# Fitting a helical minibinder to a histidine kinase

The site on this histidine kinase from an Acidobacteriota bacterium posed a problem of mixed chemistry. Its helices displayed aromatic and aliphatic side chains right beside charged ones, so a binder had to cover greasy surface without stranding a charge away from water.

The target sequence, possibly a single domain of the protein, was: MISDRLEKLVEEMVDRGVQFDDAVREFEKRFIARVLGHCDGSLTKTADTLGMHRNTLTRKMGQYRIKRRAG

The starting minibinder, 74 residues long, was: MITKKDVINGLAEIEDLIVNKGDEKAASEKFDELEDAVLESIKNGPSKEVKEATDAFMSGTENLFKVLFKKLKS

Structure prediction before any mutation:
Amino acid sequence: MISDRLEKLVEEMVDRGVQFDDAVREFEKRFIARVLGHCDGSLTKTADTLGMHRNTLTRKMGQYRIKRRAG
Amino acid sequence: MITKKDVINGLAEIEDLIVNKGDEKAASEKFDELEDAVLESIKNGPSKEVKEATDAFMSGTENLFKVLFKKLKS
């Protein structure tokens, strides 16, 4: 039986040695960027929503190369 | 407004779609809906409730990755 599309994508992750921790980090990166966008670029609101200090958020944004605003 | 309970129930439904029904397309569509609802709550909801829902979504998504990983290794 041919795997469907989602299983195929996850299979590539396993075959290429992508670990569970790497998948979680990519989700966190994407989710932080989306939360920031929904907070209109406000670091204070974003950090509060995520339950982290502003300095921690700034560090993660640098680590993930997340921009505060497109422009 | 989405709540922590709504997030937990939604993630359980997504897991059921993957594990019991093998319908990863429906699961992916449901996940996108749930994520969008959480993000909309951030714009419109109280800070405490939003934090709880957001935390549940992040933790539950981590569990979903575990489920997907186990399914492929089986």
């Amino acid at each position: 039986m041919i795997s469907d599309r989602l299983e195929k994508l996850v299979e590539e992750m396993v075959d290429r040695g992508v670990q569970f921790d790497d998948a979680v980090r990519e989700f966190e990166k994407r989710f932080i960027a989306r939360v920031l966008g929904h907070c209109d670029g406000s670091l204070t609101k974003t950090a509060d929503t995520l339950g982290m200090h502003r300095n921690t958020l700034t560090r993660k944004m640098g680590q993930y190369r997340i921009k505060r605003r497109a422009g | 407004m989405i709540t922590k309970k709504d997030v937990i129930n939604g993630l359980a439904e997504i897991e059921d779609l993957i594990v019991n029904k093998g319908d990863e397309k429906a699961a992916s569509e449901k996940f996108d809906e749930l994520e969008d609802a959480v993000l909309e709550s951030i714009k419109n909801g109280p800070s405490k409730e939003v934090k709880e829902a957001t935390d549940a979504f992040m933790s539950g998504t981590e569990n979903l990755f575990k489920v997907l990983f186990k399914k492929l290794k089986s």

All structures and effects on binding described here are computed estimates, and none was measured.

In the starting model, the binder's helix 3 lay along target Phe20, Val24, Phe27 and Phe31. Its helix 2 met target Val35 and His38 and formed salt bridges with target Arg30 and Arg34. Each mutant was built from, and compared with, the best design so far, called the parent. All mutations were in the binder.

## 1. Phe57His and Met58Gln

Following Phe57His and Met58Gln, the complex was predicted to be far less stable. Both original helix 3 residues had rested against target Phe27 and Phe31, with the methionine also reaching target Glu28, but the mutant could not be placed reliably. Polar side chains probably made poor partners for those rings, although neither mutation was tested alone. The starting design remained the parent.

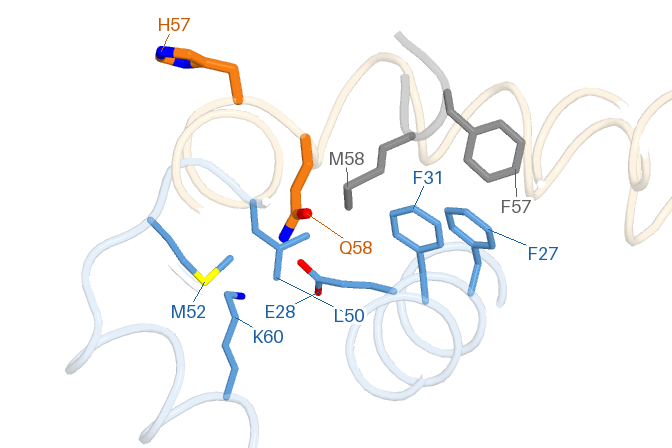
Phe57His and Met58Gln are laid onto the parent's pose near target Phe27, Glu28 and Phe31, with old side chains in gray, new ones in orange and target residues in blue. Each close-up shows one of several predicted models, with close polar atoms joined by dashes; some don't hold up in repeat predictions, and the text doesn't count them.

## 2. Met58Phe

For Met58Phe, the call was weaker predicted binding. The methionine's contacts with target Phe27, Glu28 and Phe31 gave way to an uncertain pose, and the mutant was dropped. Hydrophobicity alone was evidently insufficient here, perhaps because a broad, rigid ring did not fit where an aliphatic chain had.

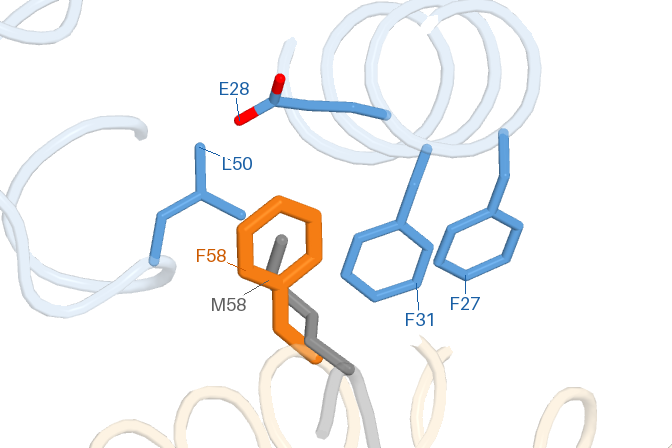
Met58Phe is shown with target Phe27, Glu28, Phe31 and Leu50.

## 3. Glu24Leu, Ser28Asp, Thr54Val and Glu62Tyr

In the predictions, Glu24Leu, Ser28Asp, Thr54Val and Glu62Tyr together appeared to boost binding. On helix 2, positions 24 and 28 had lacked steady partners. Now the leucine met target Val10, while the aspartate lay against target Arg5 and Leu6 and hydrogen-bonded to the latter's backbone.

On helix 3, the valine kept the threonine's contacts with target Phe31 and Leu50 and added Thr49, and the tyrosine reached target Phe20 as well as Val24. Elsewhere, binder Phe65 picked up target Leu9, and binder Leu72 picked up target Met13. Broader nonpolar coverage plausibly helped, though no single mutation could be credited. All four were carried forward.

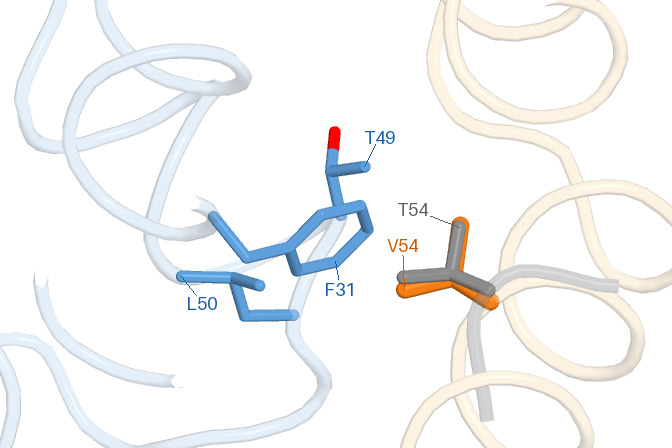
Thr54Val is shown with target Phe31, Thr49 and Leu50.

## 4. Asp28Val, Val38Glu, Leu39Ile and Phe65Val

Next to the parent, the mutant carrying Asp28Val, Val38Glu, Leu39Ile and Phe65Val was predicted to bind far worse. It had no dependable pose and was discarded. The mutations removed the carboxylate near the backbone of target Leu6, put a charge near target Phe31, reshaped the side chain facing target Val35 and His38, and took a ring away from target Phe20 and Phe27. Any of these could have contributed.

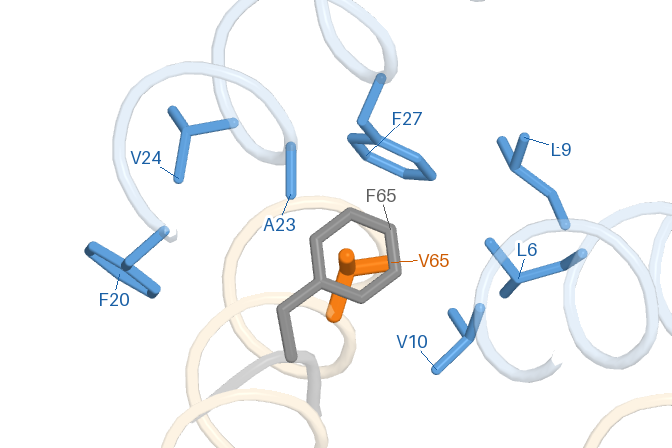
Phe65Val is shown among target Leu6, Leu9, Val10, Phe20, Ala23, Val24 and Phe27.

## 5. Ala27Phe

Following Ala27Phe, the modelled complex was much less stable. The helix 2 alanine had only grazed target Leu6, and with phenylalanine no convincing arrangement emerged. A light contact need not mean spare room, and the ring may have crowded either the interface or the binder's own helices. Alanine stayed.

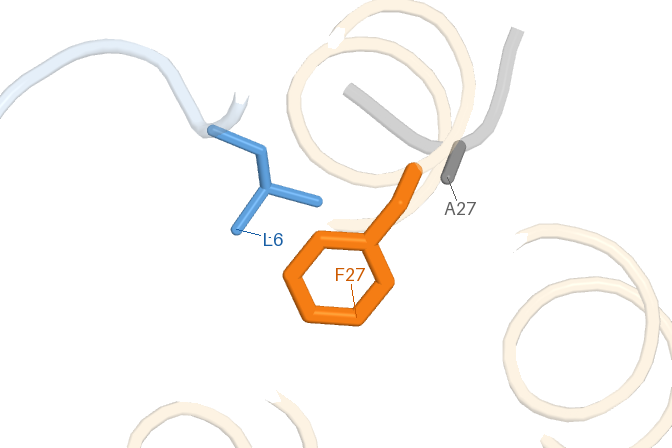
Ala27Phe is laid onto the parent's pose beside target Leu6.

## 6. Lys25Arg

For Lys25Arg, the computed verdict was no real difference. On helix 2, lysine had just brushed target Glu7, whereas arginine lay against it and formed a salt bridge. Binder Phe69 also gained target Val18. An ion pair at the edge of an interface competes with water, which may explain why this one bought nothing. The mutation was not kept.

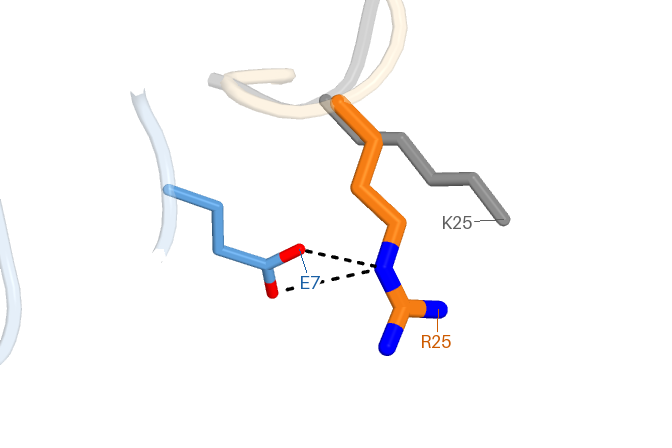
Lys25Arg is shown with target Glu7.

## 7. Phe57Ile

As modelled, Phe57Ile appeared to be neutral. Isoleucine held on to target Phe31 but no longer reached Phe27. Meanwhile helix 2 gained contacts with target Met1, Ile2 and Ser3, while losing its packing against target Arg5 and its salt bridge to target Arg30. A ring therefore seemed dispensable at binder position 57 in this setting, given a hydrophobic replacement. The parent was unchanged.

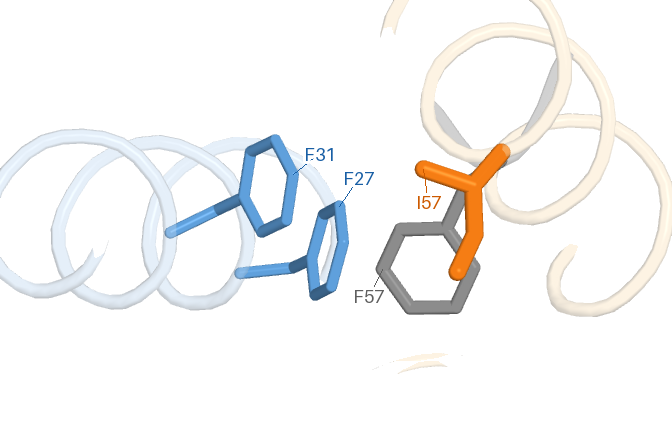
Phe57Ile is shown with target Phe27 and Phe31.

## 8. Lys48Thr and Phe65Tyr

Compared with the parent, the Lys48Thr and Phe65Tyr mutant was predicted to bind better. Binder position 48 had no steady partner before or after. The tyrosine preserved the phenylalanine's contacts with target Leu9, Phe20, Ala23, Val24 and Phe27 and added Leu6, while binder Leu24 gained target Glu7. Keeping the ring and extending its reach offered a plausible explanation, but an indirect effect of the threonine could not be excluded. Both mutations entered the parent.

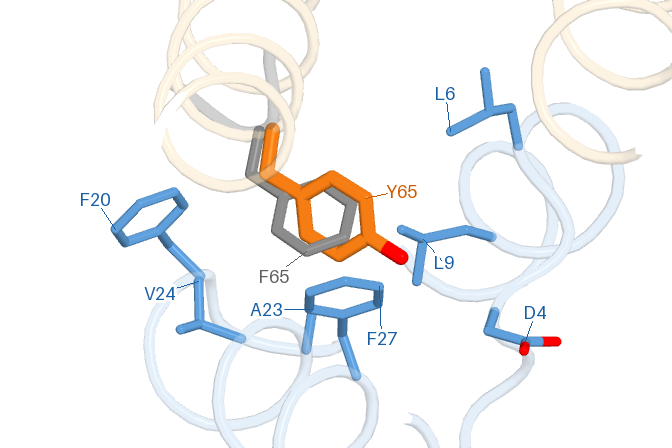
Phe65Tyr is shown among target Asp4, Leu6, Leu9, Phe20, Ala23, Val24 and Phe27.

## 9. Glu35Trp and Phe57Ile

With Glu35Trp and Phe57Ile, the complex was predicted to be far less stable. Binder Glu35, although near the like charge of target Asp4, had leaned on target Phe31 and paired with target Arg34, while binder Phe57 had covered target Phe27 and Phe31. The mutant found no trustworthy pose and was set aside. Since Phe57Ile had been tolerated in an earlier parent, suspicion fell on trading a salt bridge for a bulky indole, though the combination might also have mattered.

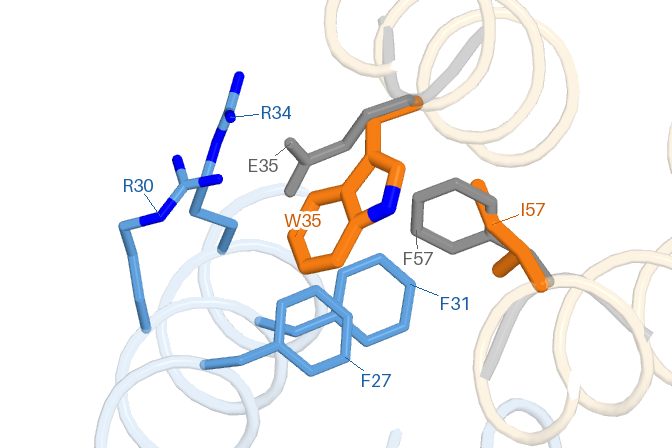
Glu35Trp and Phe57Ile are laid onto the parent's pose near target Phe27, Arg30, Phe31 and Arg34.

## 10. Phe31Trp and Met58Ile

The call on Phe31Trp with Met58Ile was essentially unchanged predicted binding. The binder's Phe31 had skimmed target Asp4, Leu6 and Phe27, and tryptophan settled against Leu6. Isoleucine met the target's Phe31 as methionine had. Binder Asp28 gained a hydrogen bond to the backbone of target Arg5, but binder Leu24 and Lys43 lost target Val10 and His38, respectively. Gains and losses may have cancelled, and neither mutation was retained.

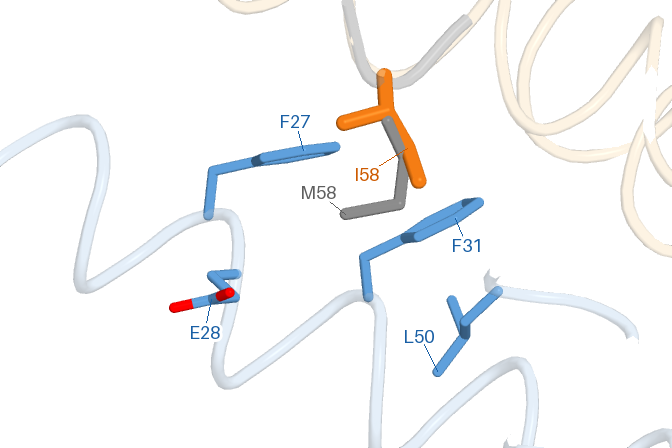
Met58Ile is shown with target Phe27, Glu28, Phe31 and Leu50.

## 11. Phe57Tyr and Tyr62Ala

According to the calculations, Phe57Tyr with Tyr62Ala appeared to be neutral. The new tyrosine still covered target Phe27 and Phe31, while the alanine kept target Val24 but gave up Phe20. Binder Asp28 exchanged its salt bridge to target Arg5 for contact with target Asp4 and hydrogen bonds to the backbone of target Arg5 and Glu7. Binder Ile42 lost target His38. A large side chain at binder position 62 thus seemed optional, at least in this pairing. The parent stood.

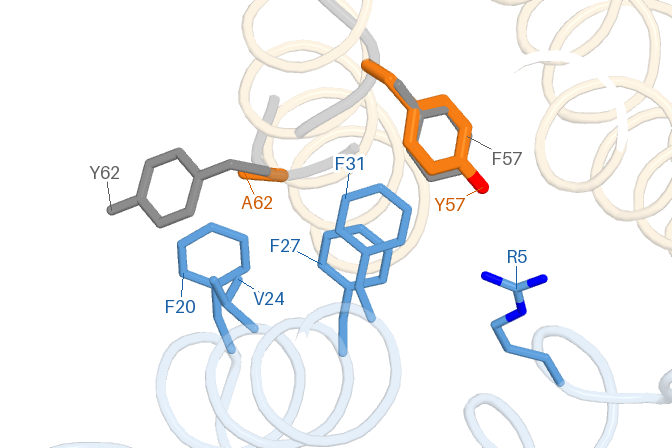
Phe57Tyr and Tyr62Ala are shown with target Arg5, Phe20, Val24, Phe27 and Phe31.

## 12. Ile18Leu and Glu35Ile

Beside the parent, the Ile18Leu and Glu35Ile mutant was expected to bind much worse. Its placement was unreliable, and it was rejected. Binder Ile18, on helix 1, had made only glancing contact with target Leu6, whereas binder Glu35 had engaged target Phe31 and Arg34. Losing the salt bridge to Arg34 was again a reasonable suspect, but the leucine could also have disturbed the binder's fold.

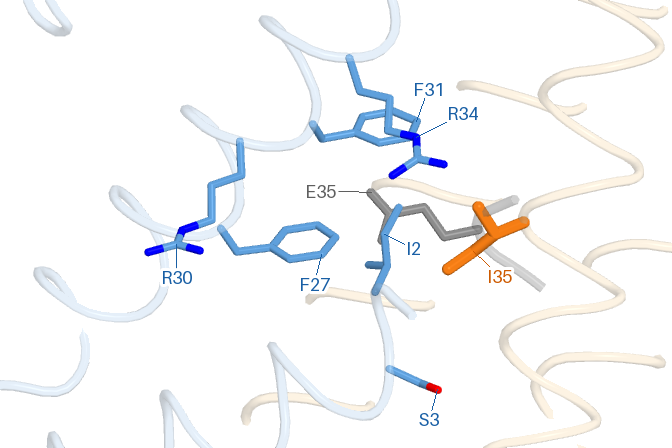
Glu35Ile is shown with target Ile2, Ser3, Phe27, Arg30, Phe31 and Arg34.

## 13. Lys4Ala and Leu72Ala

Following Lys4Ala and Leu72Ala, the computed complex was more stable. Position 4, on helix 1, had no lasting target contact in either form. At the end of helix 3, alanine kept target Met13 but lost the leucine's contact with Val10, and binder Phe69 lost target Ala23. The contacts did not explain the gain, though alanine's preference for helices may have played a part. Both mutations were carried forward.

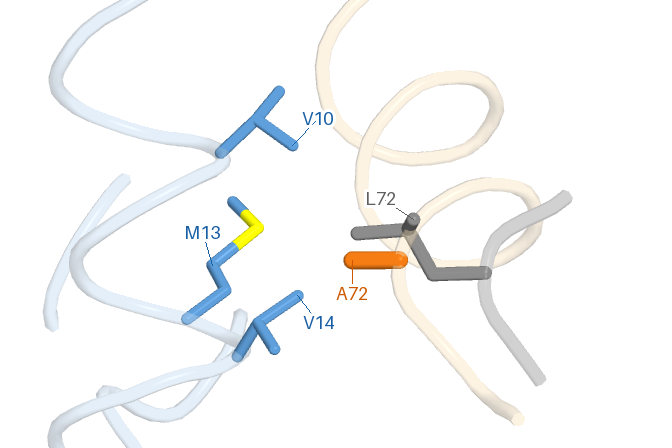
Leu72Ala is shown with target Val10, Met13 and Val14.

## 14. Ala27Val and Leu39Ile

For Ala27Val with Leu39Ile, the prediction was weaker binding. Valine lacked the alanine's faint contact with target Leu6, isoleucine kept the leucine's partners (target Phe31, Arg34, Val35 and His38), and binder Ala72 lost target Met13. These modest changes left the cause unclear. Both new residues were beta-branched, which could have strained helix 2, and the result also fitted limited room at binder position 27. Neither was kept.

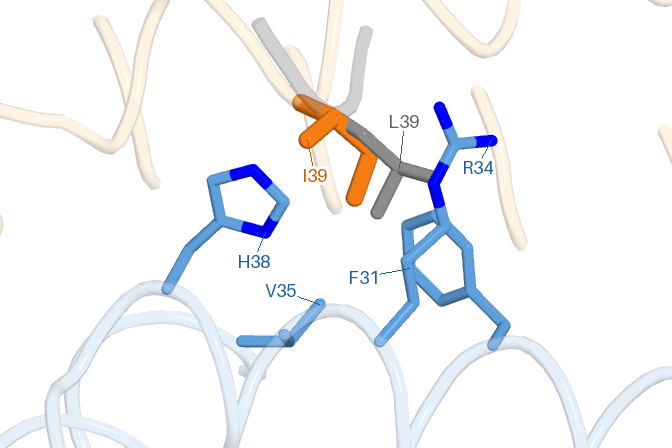
Leu39Ile is shown with target Phe31, Arg34, Val35 and His38.

## 15. Tyr65Leu

In the model, Tyr65Leu appeared to compromise binding severely. Tyrosine had nestled among target Leu9, Phe20, Ala23, Val24 and Phe27, whereas leucine made no persistent contact. The binder shifted, its Asp28 and Asp32 lost their salt bridges to target Arg5, and its Lys43 left target His38. This suggested that an aromatic ring here anchored the pose, consistent with the poor showing of the valine-bearing mutant 4. Tyrosine stayed.

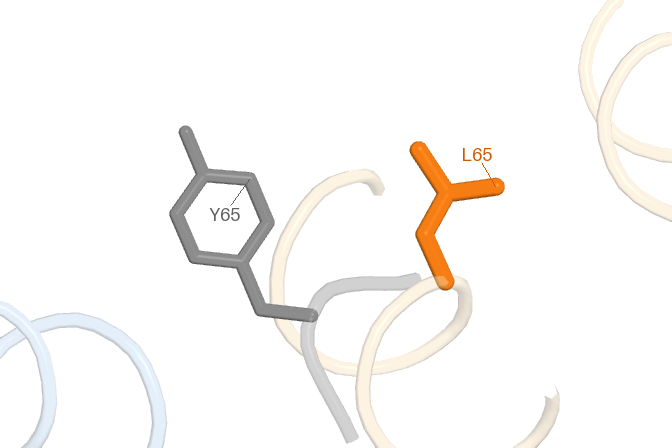
Tyr65Leu is shown with the parent laid onto the mutant's pose.

## 16. Pro46Ser

Relative to the parent, the Pro46Ser mutant was predicted to bind better. In the loop between helices 2 and 3, proline had touched target Lys45. Serine had no steady partner, and binder Lys43 lost target His38, so the contacts offered no reason for the improvement. A more flexible loop might have let the helices seat more comfortably. This mutant became the parent.

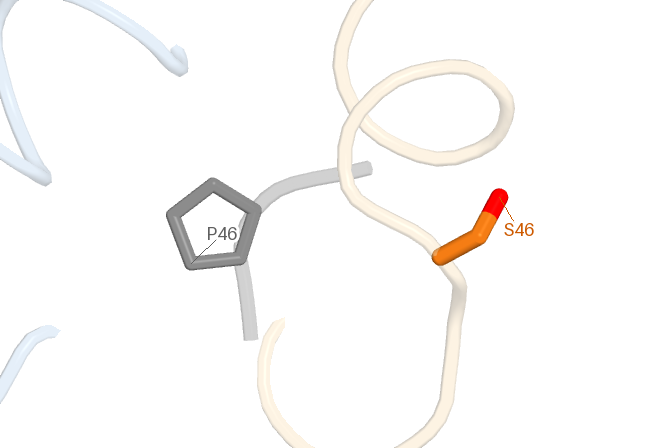
Pro46Ser is shown with the parent superimposed on the mutant's pose.

## 17. Asp36Tyr

Following Asp36Tyr, the complex was predicted to be more stable. This helix 2 aspartate had paired with target Arg34 in the starting design, but it had no steady contact in the current parent, and neither did the tyrosine. Any benefit was presumably indirect, perhaps from replacing a poor helix former or thinning out the binder's clustered negative charge. The mutation was kept.

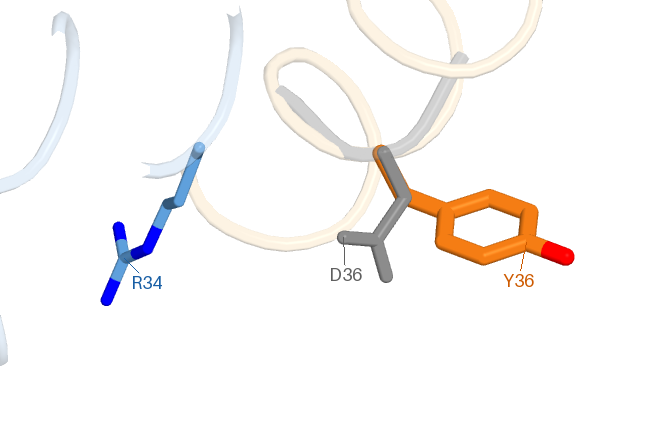
Asp36Tyr is shown with target Arg34.

## The final design and what the target wants

Mutant 17 was the best design overall, with a confidently modelled interface and far better predicted binding than the start. It carried Lys4Ala, Glu24Leu, Ser28Asp, Asp36Tyr, Pro46Ser, Lys48Thr, Thr54Val, Glu62Tyr, Phe65Tyr and Leu72Ala.

Its sequence was: MITAKDVINGLAEIEDLIVNKGDLKAADEKFDELEYAVLESIKNGSSTEVKEAVDAFMSGTYNLYKVLFKKAKS

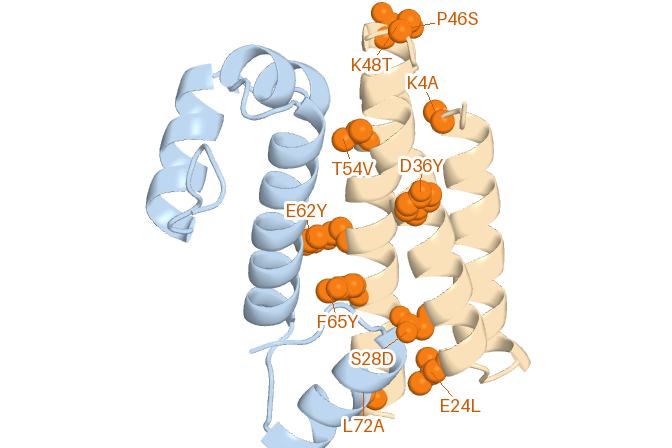
The final complex is shown with the target in pale blue, the binder in pale orange and side chains that differ from the start as orange spheres.

The predictions most clearly favored an aromatic residue at binder position 65, finally tyrosine, set among target Leu9, Phe20, Ala23, Val24 and Phe27. They also favored largely nonpolar cover for target Phe27 and Phe31, supplied by binder Leu39, Val54, Phe57, Met58 and Thr61. Binder position 57 tolerated isoleucine or, in a double mutant, tyrosine, while position 58 appeared to prefer an aliphatic chain. Binder Leu24, Ile42, Leu68 and Phe69 extended this hydrophobic surface.

Around it, the favored designs matched the target's arginines with acids: binder Asp28 and Asp32 at target Arg5, and binder Glu35 at target Arg34. They also had alanine at binder position 27 and benefited from serine at 46 and tyrosine at 36, neither of which made steady contact.

The predictions argued directly against leucine at binder position 65 and phenylalanine at 27 or 58. On the weaker evidence of combined mutations, they also discouraged histidine and glutamine at 57 and 58, beta-branched residues at 27 and 39, and any trade of binder Glu35 for a large hydrophobic side chain.